# An antibody Fv against a bacterial RRM domain

The surface this antibody covers is largely helical, with positively charged and polar side chains set among leucines. It belongs to an RRM domain-containing protein from Pseudomonadota.

Target: MLNRLAKLNSEDEIKQLIHQTLSTFGGVESIHIFQPTSDNPQRIALATMSNMEQASQVSNSLGLRAFGHKSLIIPLLRPDI

Starting Fv: VH: QVQLQESGAEVMKPGASVKISCKATGYTLTDYFMEWMKQRPGGGLEYIGEISARFDTEYYNEKFKGKATFTADTSSNTAYMQLSSLTSEDSAVYYCARSLESIDYWGQGTTLTVSS VL: DIELTQSPATLSVTPGDSVSLSCRASQSVQKYLHWYQQKSHEPPRLLIKYASTLESGIPSRFSGSGSGTDFTLSINSVETEDFGMYFCGQDLGDPLTFGGGTKLEIK

Predicted structure:
């Protein structure tokens, strides 16, 4: 998933790929894309699953960092200038 | 049930081009990536690249840039790989395979023989 | 490229034996390591995804373990239909790469 996200040009395409991939684990409640800031130079997506078990399965299977109980942090780009 | 049906075996002369087809049934081609692999005698698998008909994106392994070209026809639910300027090094079995979170279904393979 | 090294190259066993196959990566692939089986005259099929998750329809005698660089496929009580080639593959980095394979053959 991560290597493919780096090849996409639009936020709609990025959200679609994330939704398709995570839907194999369960319901996807929301996907929000966050722009880089001075303190957090990497663009990320925050994906929220329908329940904690599904989020745990995604985190374990895809190696994504958890955020809270139902959400996952997905790096979109390396912080390059 | 998901199935990938590749085109039949090909015997080609050096310098020619060949187009291998991969017809998907049991799912919509635009919902997944299509991967392409090469397997030479002795069993080694090489990754050629991938295409997404949904995103209009192609990735080629550097080793196969200029050798392989991917296309897709969504109306026939079929992906294609063209191999150009054939040499004996291109003699192998070629697989298409579908992927999203993982590579889960493989085609039957297309045997290509390049000989004079 | 991320190199995957499989060992042993050949493993000769009697049906009913339990076996383990090794796959080692030249750098961490996290859990992005998958196992495939290729029987004679058949295409590869997915057995294990993400190092340890059994693919639907695969018998429970197959299991996978590991993360990072060192991975193992285990087969409890090998059956006659299990003989063939086994490959590991990684999809963390581009290009995707495969191990050289382990041939499981009858003793």
């Amino acid at each position: 998933m991560l290597n493919r996200l780096a090849k996409l040009n639009s936020e709609d395409e990025i959200k679609q790929l994330i939704h398709q991939t995570l839907s194999t684990f369960g319901g996807v409640e929301s996907i929000h894309i966050f722009q880089p800031t001075s303190d957090n130079p990497q663009r990320i997506a925050l994906a929220t699953m329908s329940n904690m078990e599904q989020a745990s399965q995604v985190s374990n299977s895809l190696g994504l960092r958890a955020f809270g109980h139902k959400s996952l942090i997905i790096p979109l780009l390396r912080p390059d200038i | 049930q998901v199935q990938l049906q590749e085109s039949g075996a090909e015997v080609m002369k050096p310098g020619a081009s060949v187009k291998i087809s991969c017809k998907a049934t049991g799912y919509t081609l635009t919902d997944y990536f299509m991967e392409w692999m090469k397997q030479r005698p002795g069993g080694g698998l090489e990754y050629i690249g991938e295409i997404s008909a949904r995103f209009d994106t192609e990735y080629y392994n550097e080793k196969f840039k200029g050798k392989a070209t991917f296309t897709a026809d969504t109306s026939s639910n079929t992906a294609y790989m063209q191999l150009s300027s054939l040499t004996s090094e291109d003699s192998a079995v070629y697989y298409c395979a579908r992927s999203l979170e993982s590579i889960d279904y493989w085609g039957q393979g297309t045997t290509l023989t390049v000989s004079s | 490229d991320i190199e995957l090294t499989q060992s042993p190259a050949t493993l000769s066993v009697t049906p009913g034996d339990s076996v383990s196959l090794s796959c080692r990566a030249s750098q961490s692939v996290q859990k992005y390591l998958h196992w495939y089986q290729q029987k004679s005259h058949e295409p590869p099929r997915l057995l294990i995804k993400y190092a340890s998750t059994l693919e639907s329809g695969i018998p429970s005698r197959f299991s996978g373990s590991g993360s990072g660089t060192d991975f193992t496929l285990s087969i409890n009580s090998v059956e006659t239909e299990d003989f063939g080639m086994y490959f590991c593959g990684q999809d963390l980095g581009d290009p995707l790469t495969f191990g050289g394979g382990t041939k499981l053959e009858i003793k």

Residues are numbered sequentially along each chain, and antibody residues are marked heavy or light. All structures and changes in binding come from computational prediction, not laboratory measurement.

In the starting model, target Arg4 forms salt bridges with heavy Glu35 and Glu50, while target Lys7 pairs with heavy Glu50 and light Asp94. Heavy Phe55 covers a patch around target Leu8 and Leu17, and light Tyr32 and Tyr50 lie against target Leu62. Each candidate is compared with the working design, the best so far.

## Heavy Phe33Ile

Heavy Phe33Ile, in CDR-H1, scores below the starting design. Phenylalanine packs against target Arg4 and Leu17, whereas the isoleucine candidate cannot be placed reliably. A smaller, branched side chain may be a poor substitute for a flat ring beside arginine.

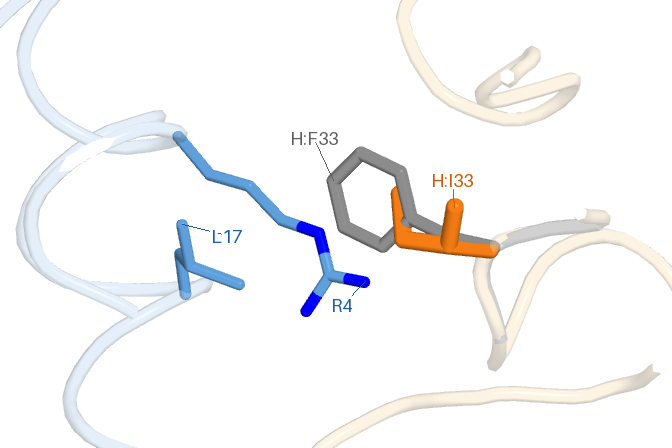
Heavy Phe33Ile is overlaid on the earlier pose near target Arg4 and Leu17, with the old side chain gray, the new one orange and target residues blue. In every panel, a dashed line is a polar contact in that particular model; the description keeps to bonds found in a majority of the models.

## Heavy Leu100Ile and Glu101Asn, light Asp94Arg

With heavy Leu100Ile, heavy Glu101Asn and light Asp94Arg, predicted affinity falls. Originally, the two CDR-H3 residues rest on target Gln20, Thr21 and Thr24, and light Asp94 binds target Asn3 and Lys7. The new binding mode is uncertain. Arginine could repel that lysine, but the edits cannot be separated.

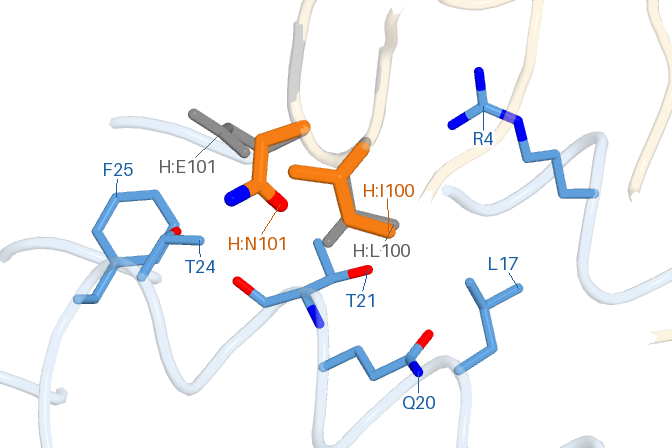
Heavy Leu100Ile and Glu101Asn are overlaid on the earlier pose near target Gln20, Thr21 and Thr24.

## Heavy Glu35Asp, Ser99Leu and Leu100Ser

Together, heavy Glu35Asp, Ser99Leu and Leu100Ser are predicted to destabilize the complex. All three original residues engage target Arg4, through a salt bridge, a hydrogen bond and a backbone hydrogen bond respectively. No dependable geometry emerges, though remodelling so much around one arginine may unsettle it.

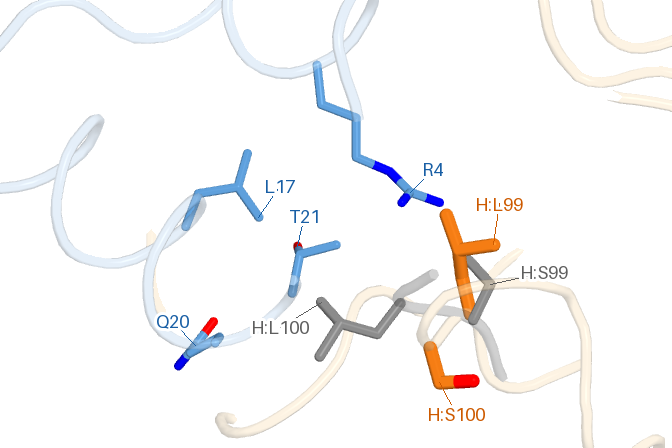
Heavy Leu100Ser and Ser99Leu are overlaid on the earlier pose near target Arg4, Gln20 and Thr21.

## Heavy Asp31Ile and Leu100Ser

Predicted affinity decreases with heavy Asp31Ile and Leu100Ser. Heavy Asp31 only grazes target Gln20, while heavy Leu100 packs on both Gln20 and Thr21. The candidate's placement is unresolved, but losing leucine's bulk is a plausible cost.

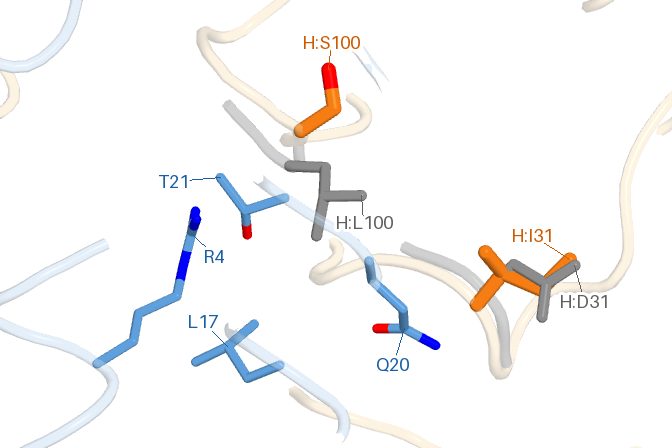
Heavy Leu100Ser and Asp31Ile are overlaid on the earlier pose near target Gln20 and Thr21.

## Heavy Glu101Phe, light Tyr50Phe

Heavy Glu101Phe with light Tyr50Phe scores below the starting design. One edit puts a ring where glutamate meets target Thr24, and the other removes a hydroxyl from the ring covering target Ser61 and Leu62. Without a trustworthy model, the cause stays open. The starting sequence remains the working design.

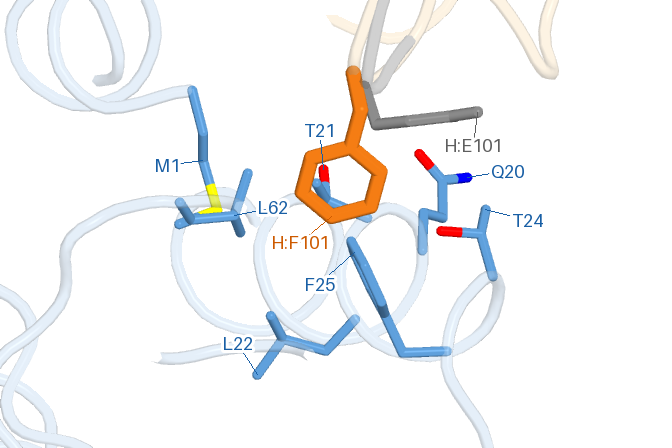
Heavy Glu101Phe is overlaid on the earlier pose near target Thr24, Phe25 and Leu62.

## Heavy Phe33Trp

Predicted affinity rises with heavy Phe33Trp, which enters the working design. Tryptophan keeps the packing on target Arg4 but gives up Leu17. Given the isoleucine result, a broad aromatic face seems to suit this arginine, perhaps through a cation–π interaction.

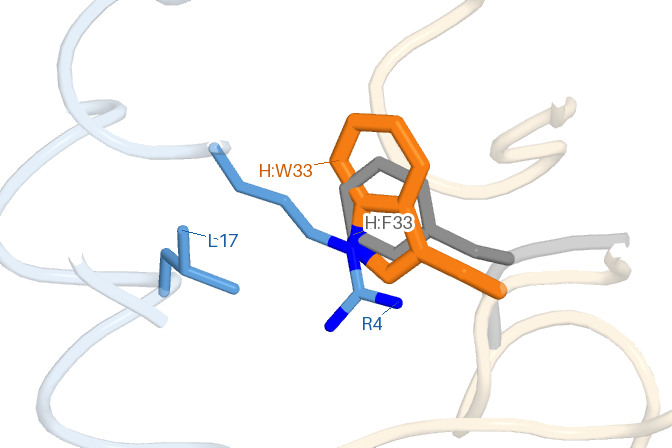
Heavy Phe33Trp is shown with target Arg4 and Leu17.

## Light Asp94Glu

Light Asp94Glu, in CDR-L3, leaves predicted affinity about the same. The salt bridge to target Lys7 survives, while the hydrogen bond to target Asn3 gives way to packing. Charge may matter more than length here. Aspartate stays.

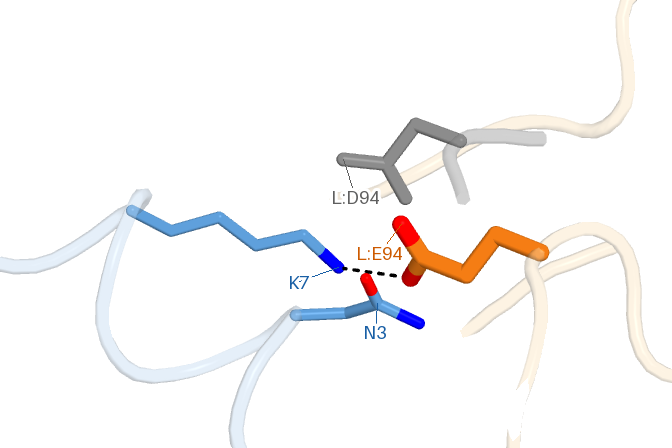
Light Asp94Glu is shown with target Asn3 and Lys7.

## Heavy Glu101Leu, light Thr53His

Heavy Glu101Leu and light Thr53His are predicted to stabilize the complex, and both are kept. Glutamate by now only skims target Thr21 and Thr24, whereas leucine packs on Thr24 and Phe25, an uncharged patch that plausibly suits it. In CDR-L2, histidine turns a marginal contact with target Ser61 into packing. Either edit could supply the gain.

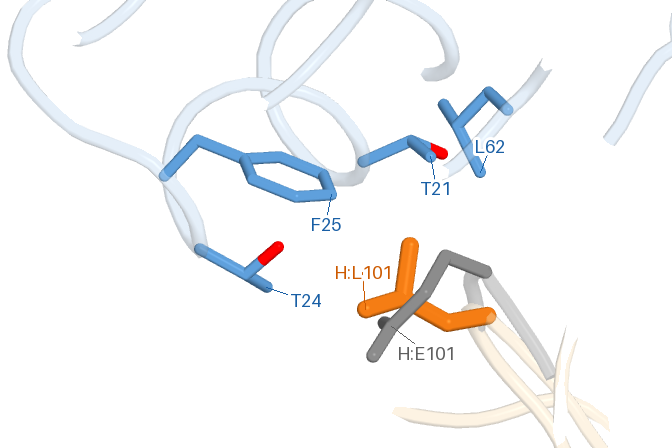
Heavy Glu101Leu is shown with target Thr21, Thr24, Phe25 and Leu62.

## Heavy Ser99Asn, light Tyr50Ser and Leu96Phe

Combining heavy Ser99Asn with light Tyr50Ser and Leu96Phe scores level with the working design. Asparagine keeps the hydrogen bond to target Arg4 and adds packing, and phenylalanine closes in on target Asn3. Serine trades tyrosine's packing on target Ser61 and Leu62 for a hydrogen bond to the Ser61 backbone. Elsewhere, light Leu92 gains a backbone hydrogen bond to target Asn3, while light Lys31 loses its bond to target Asn60. Gains and losses may cancel, and none of the edits is retained.

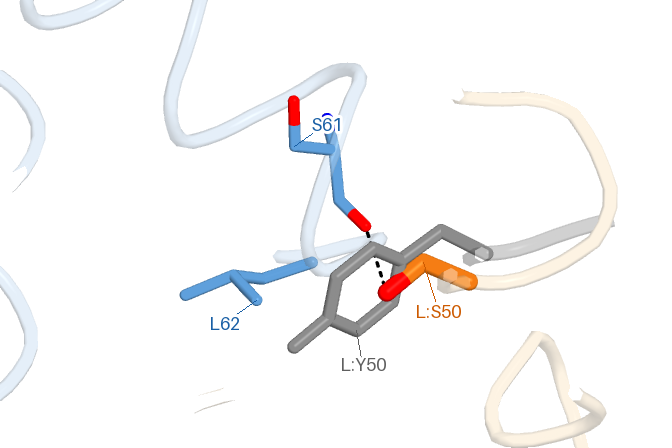
Light Tyr50Ser is shown with target Ser61 and Leu62.

## Light Gly93Leu

Light Gly93Leu increases predicted affinity and joins the working design. Glycine brushes target Asn3, and leucine makes no consistent target contact, so the contacts do not explain the gain. Replacing a flexible glycine might steady CDR-L3.

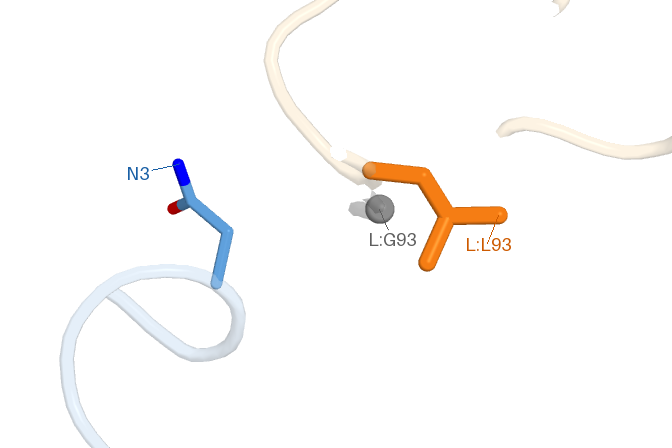
Light Gly93Leu is shown with target Asn3.

## Heavy Thr57Ile and Ser99Leu, light Lys31Arg

The candidate with heavy Thr57Ile, heavy Ser99Leu and light Lys31Arg scores above the working design and replaces it. In CDR-H2, isoleucine packs on target Lys7 and Leu8, where threonine hardly reaches Lys7. Leucine exchanges serine's hydrogen bond to target Arg4 for packing, and light Arg31 preserves the bond to the target Asn60 backbone.

Added nonpolar contact may help, since lysine and arginine have hydrocarbon stems, but no edit is isolated. Heavy Ser99Leu also appears in an earlier, lower-scoring combination, so its effect must be read in context.

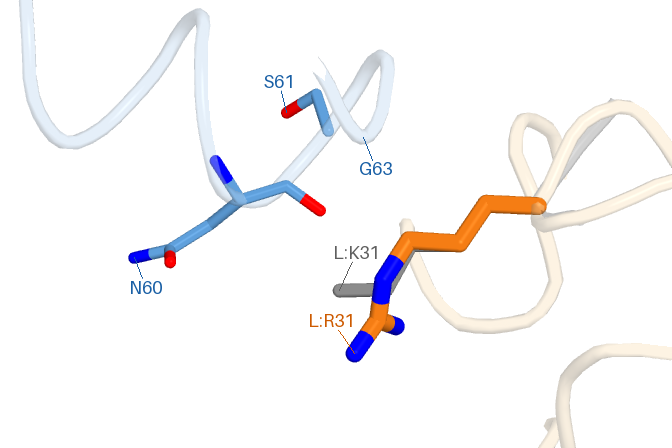
Light Lys31Arg is shown with target Asn60, Ser61 and Gly63.

## Heavy Phe55Trp

Heavy Phe55Trp lowers predicted affinity and is dropped. Both rings pack on target Leu8, Glu13, Gln16 and Leu17, and the candidate even gains hydrogen bonds from heavy Asp31 to target Gln20 and from light His53 to target Asn60. These contacts do not account for the decline, although the larger ring may fit less comfortably.

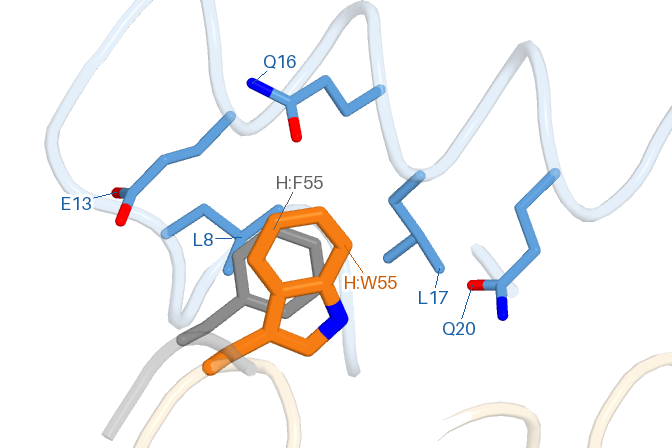
Heavy Phe55Trp is shown with target Leu8, Glu13, Gln16, Leu17 and Gln20.

## Heavy Arg54Phe

Predicted affinity hardly moves with heavy Arg54Phe. Packing on target Gln16 replaces a hydrogen bond to it, suggesting that either kind of contact serves. Arginine remains.

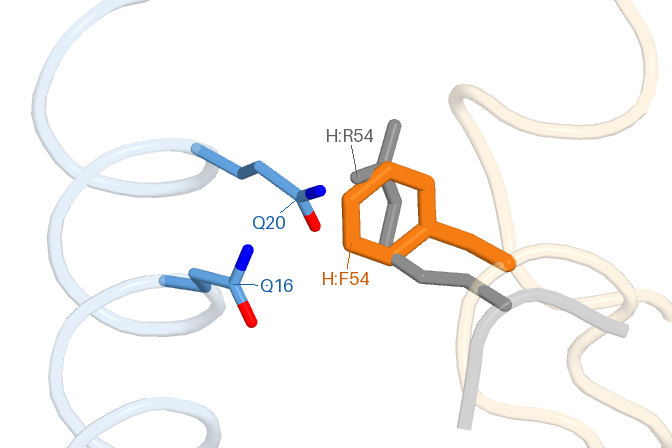
Heavy Arg54Phe is shown with target Gln16 and Gln20.

## Heavy Ile57Val and Tyr59Phe

Heavy Ile57Val with Tyr59Phe scores about even with the working design and is not adopted. Both positions still pack on target Lys7, although the shorter valine no longer reaches Leu8. That contact and the tyrosine hydroxyl appear dispensable in this pairing.

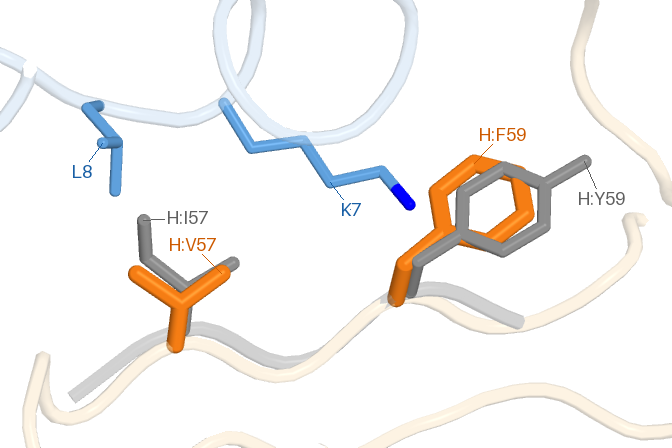
Heavy Ile57Val and Tyr59Phe are shown with target Lys7 and Leu8.

## Light Asp91Phe

With light Asp91Phe, predicted affinity falls sharply, and the edit is discarded. Either side chain only grazes target Asn3. Farther away, heavy Phe55 loses target Leu17 and heavy Leu100 loses target Thr21, while light Arg31 gains a bond to the target Ser61 backbone. A bulky ring in place of an acid may shift how the whole Fv sits.

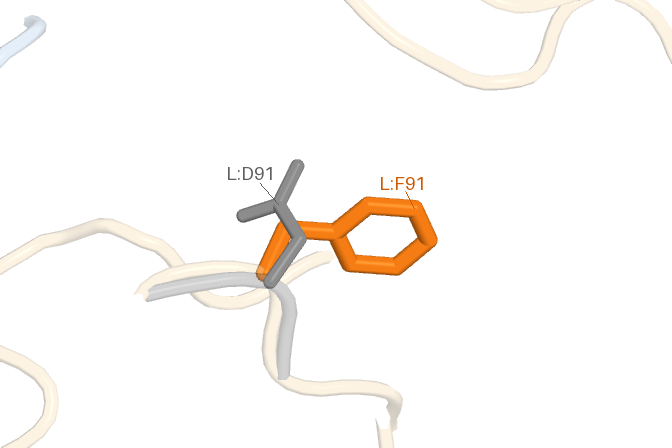
Light Asp91Phe is shown with no target residue close enough to be drawn.

## Heavy Leu100Thr and Leu101Trp, light Leu93Ile

Heavy Leu100Thr, heavy Leu101Trp and light Leu93Ile are predicted to destabilize the complex greatly, and none is kept. Threonine loses leucine's backbone hydrogen bond to target Arg4 and its packing on Gln20 and Thr21. Tryptophan spreads from target Phe25 onto Thr24, Ser61 and Leu62, while isoleucine stays peripheral to target Asn3. New contacts, including a salt bridge from light Asp91 to target Arg4, apparently do not compensate. The loss at heavy position 100 is a likely contributor, though it is not tested alone.

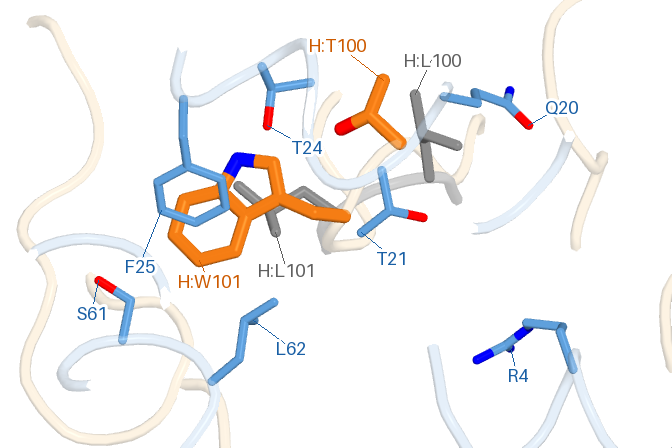
Heavy Leu101Trp and Leu100Thr are shown with target Arg4, Gln20, Thr21, Thr24, Phe25, Ser61 and Leu62.

## The final design and what the target favors

The best design carries heavy Phe33Trp, Thr57Ile, Ser99Leu and Glu101Leu with light Lys31Arg, Thr53His and Gly93Leu. It scores far above the start, and its interface is predicted with moderate confidence.

Final Fv: VH: QVQLQESGAEVMKPGASVKISCKATGYTLTDYWMEWMKQRPGGGLEYIGEISARFDIEYYNEKFKGKATFTADTSSNTAYMQLSSLTSEDSAVYYCARLLLSIDYWGQGTTLTVSS VL: DIELTQSPATLSVTPGDSVSLSCRASQSVQRYLHWYQQKSHEPPRLLIKYASHLESGIPSRFSGSGSGTDFTLSINSVETEDFGMYFCGQDLLDPLTFGGGTKLEIK

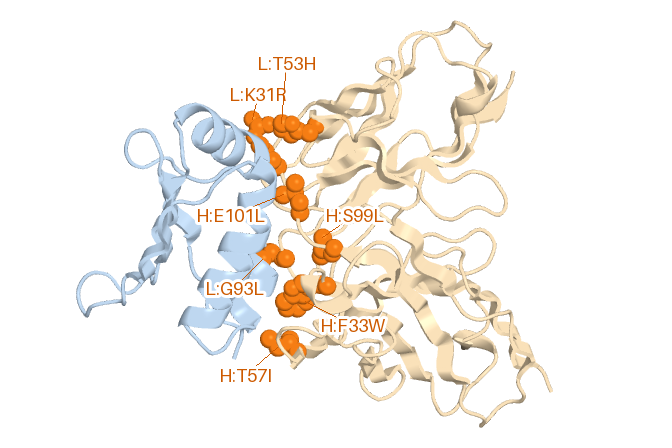
The final complex is shown with the target pale blue, the binder pale orange and side chains that differ from the start as orange spheres.

The predictions favor surrounding target Arg4 and Lys7 with both packing and negative charge. That means an aromatic ring at heavy 33, preferably tryptophan, with acids at heavy 50 and light 94. Heavy 55 is best left as phenylalanine over target Leu8 and Leu17. Leucine at heavy 100 links target Arg4 to Gln20 and Thr21, and every candidate replacing it scores lower, though always alongside other edits.

Aliphatic side chains at heavy 57, 99 and 101 belong to favored combinations, and leucine at light 93 helps without steady target contact. Light Arg31, Tyr32, Tyr50 and His53 cover target Asn60 to Leu62 with hydrogen bonds and packing. Heavy 54 accepts arginine or phenylalanine.

The predictions argue against isoleucine at heavy 33, tryptophan at heavy 55 and especially phenylalanine at light 91. Aromatic rings at heavy 101 and a positive charge at light 94 are also suspect, though seen only in combinations.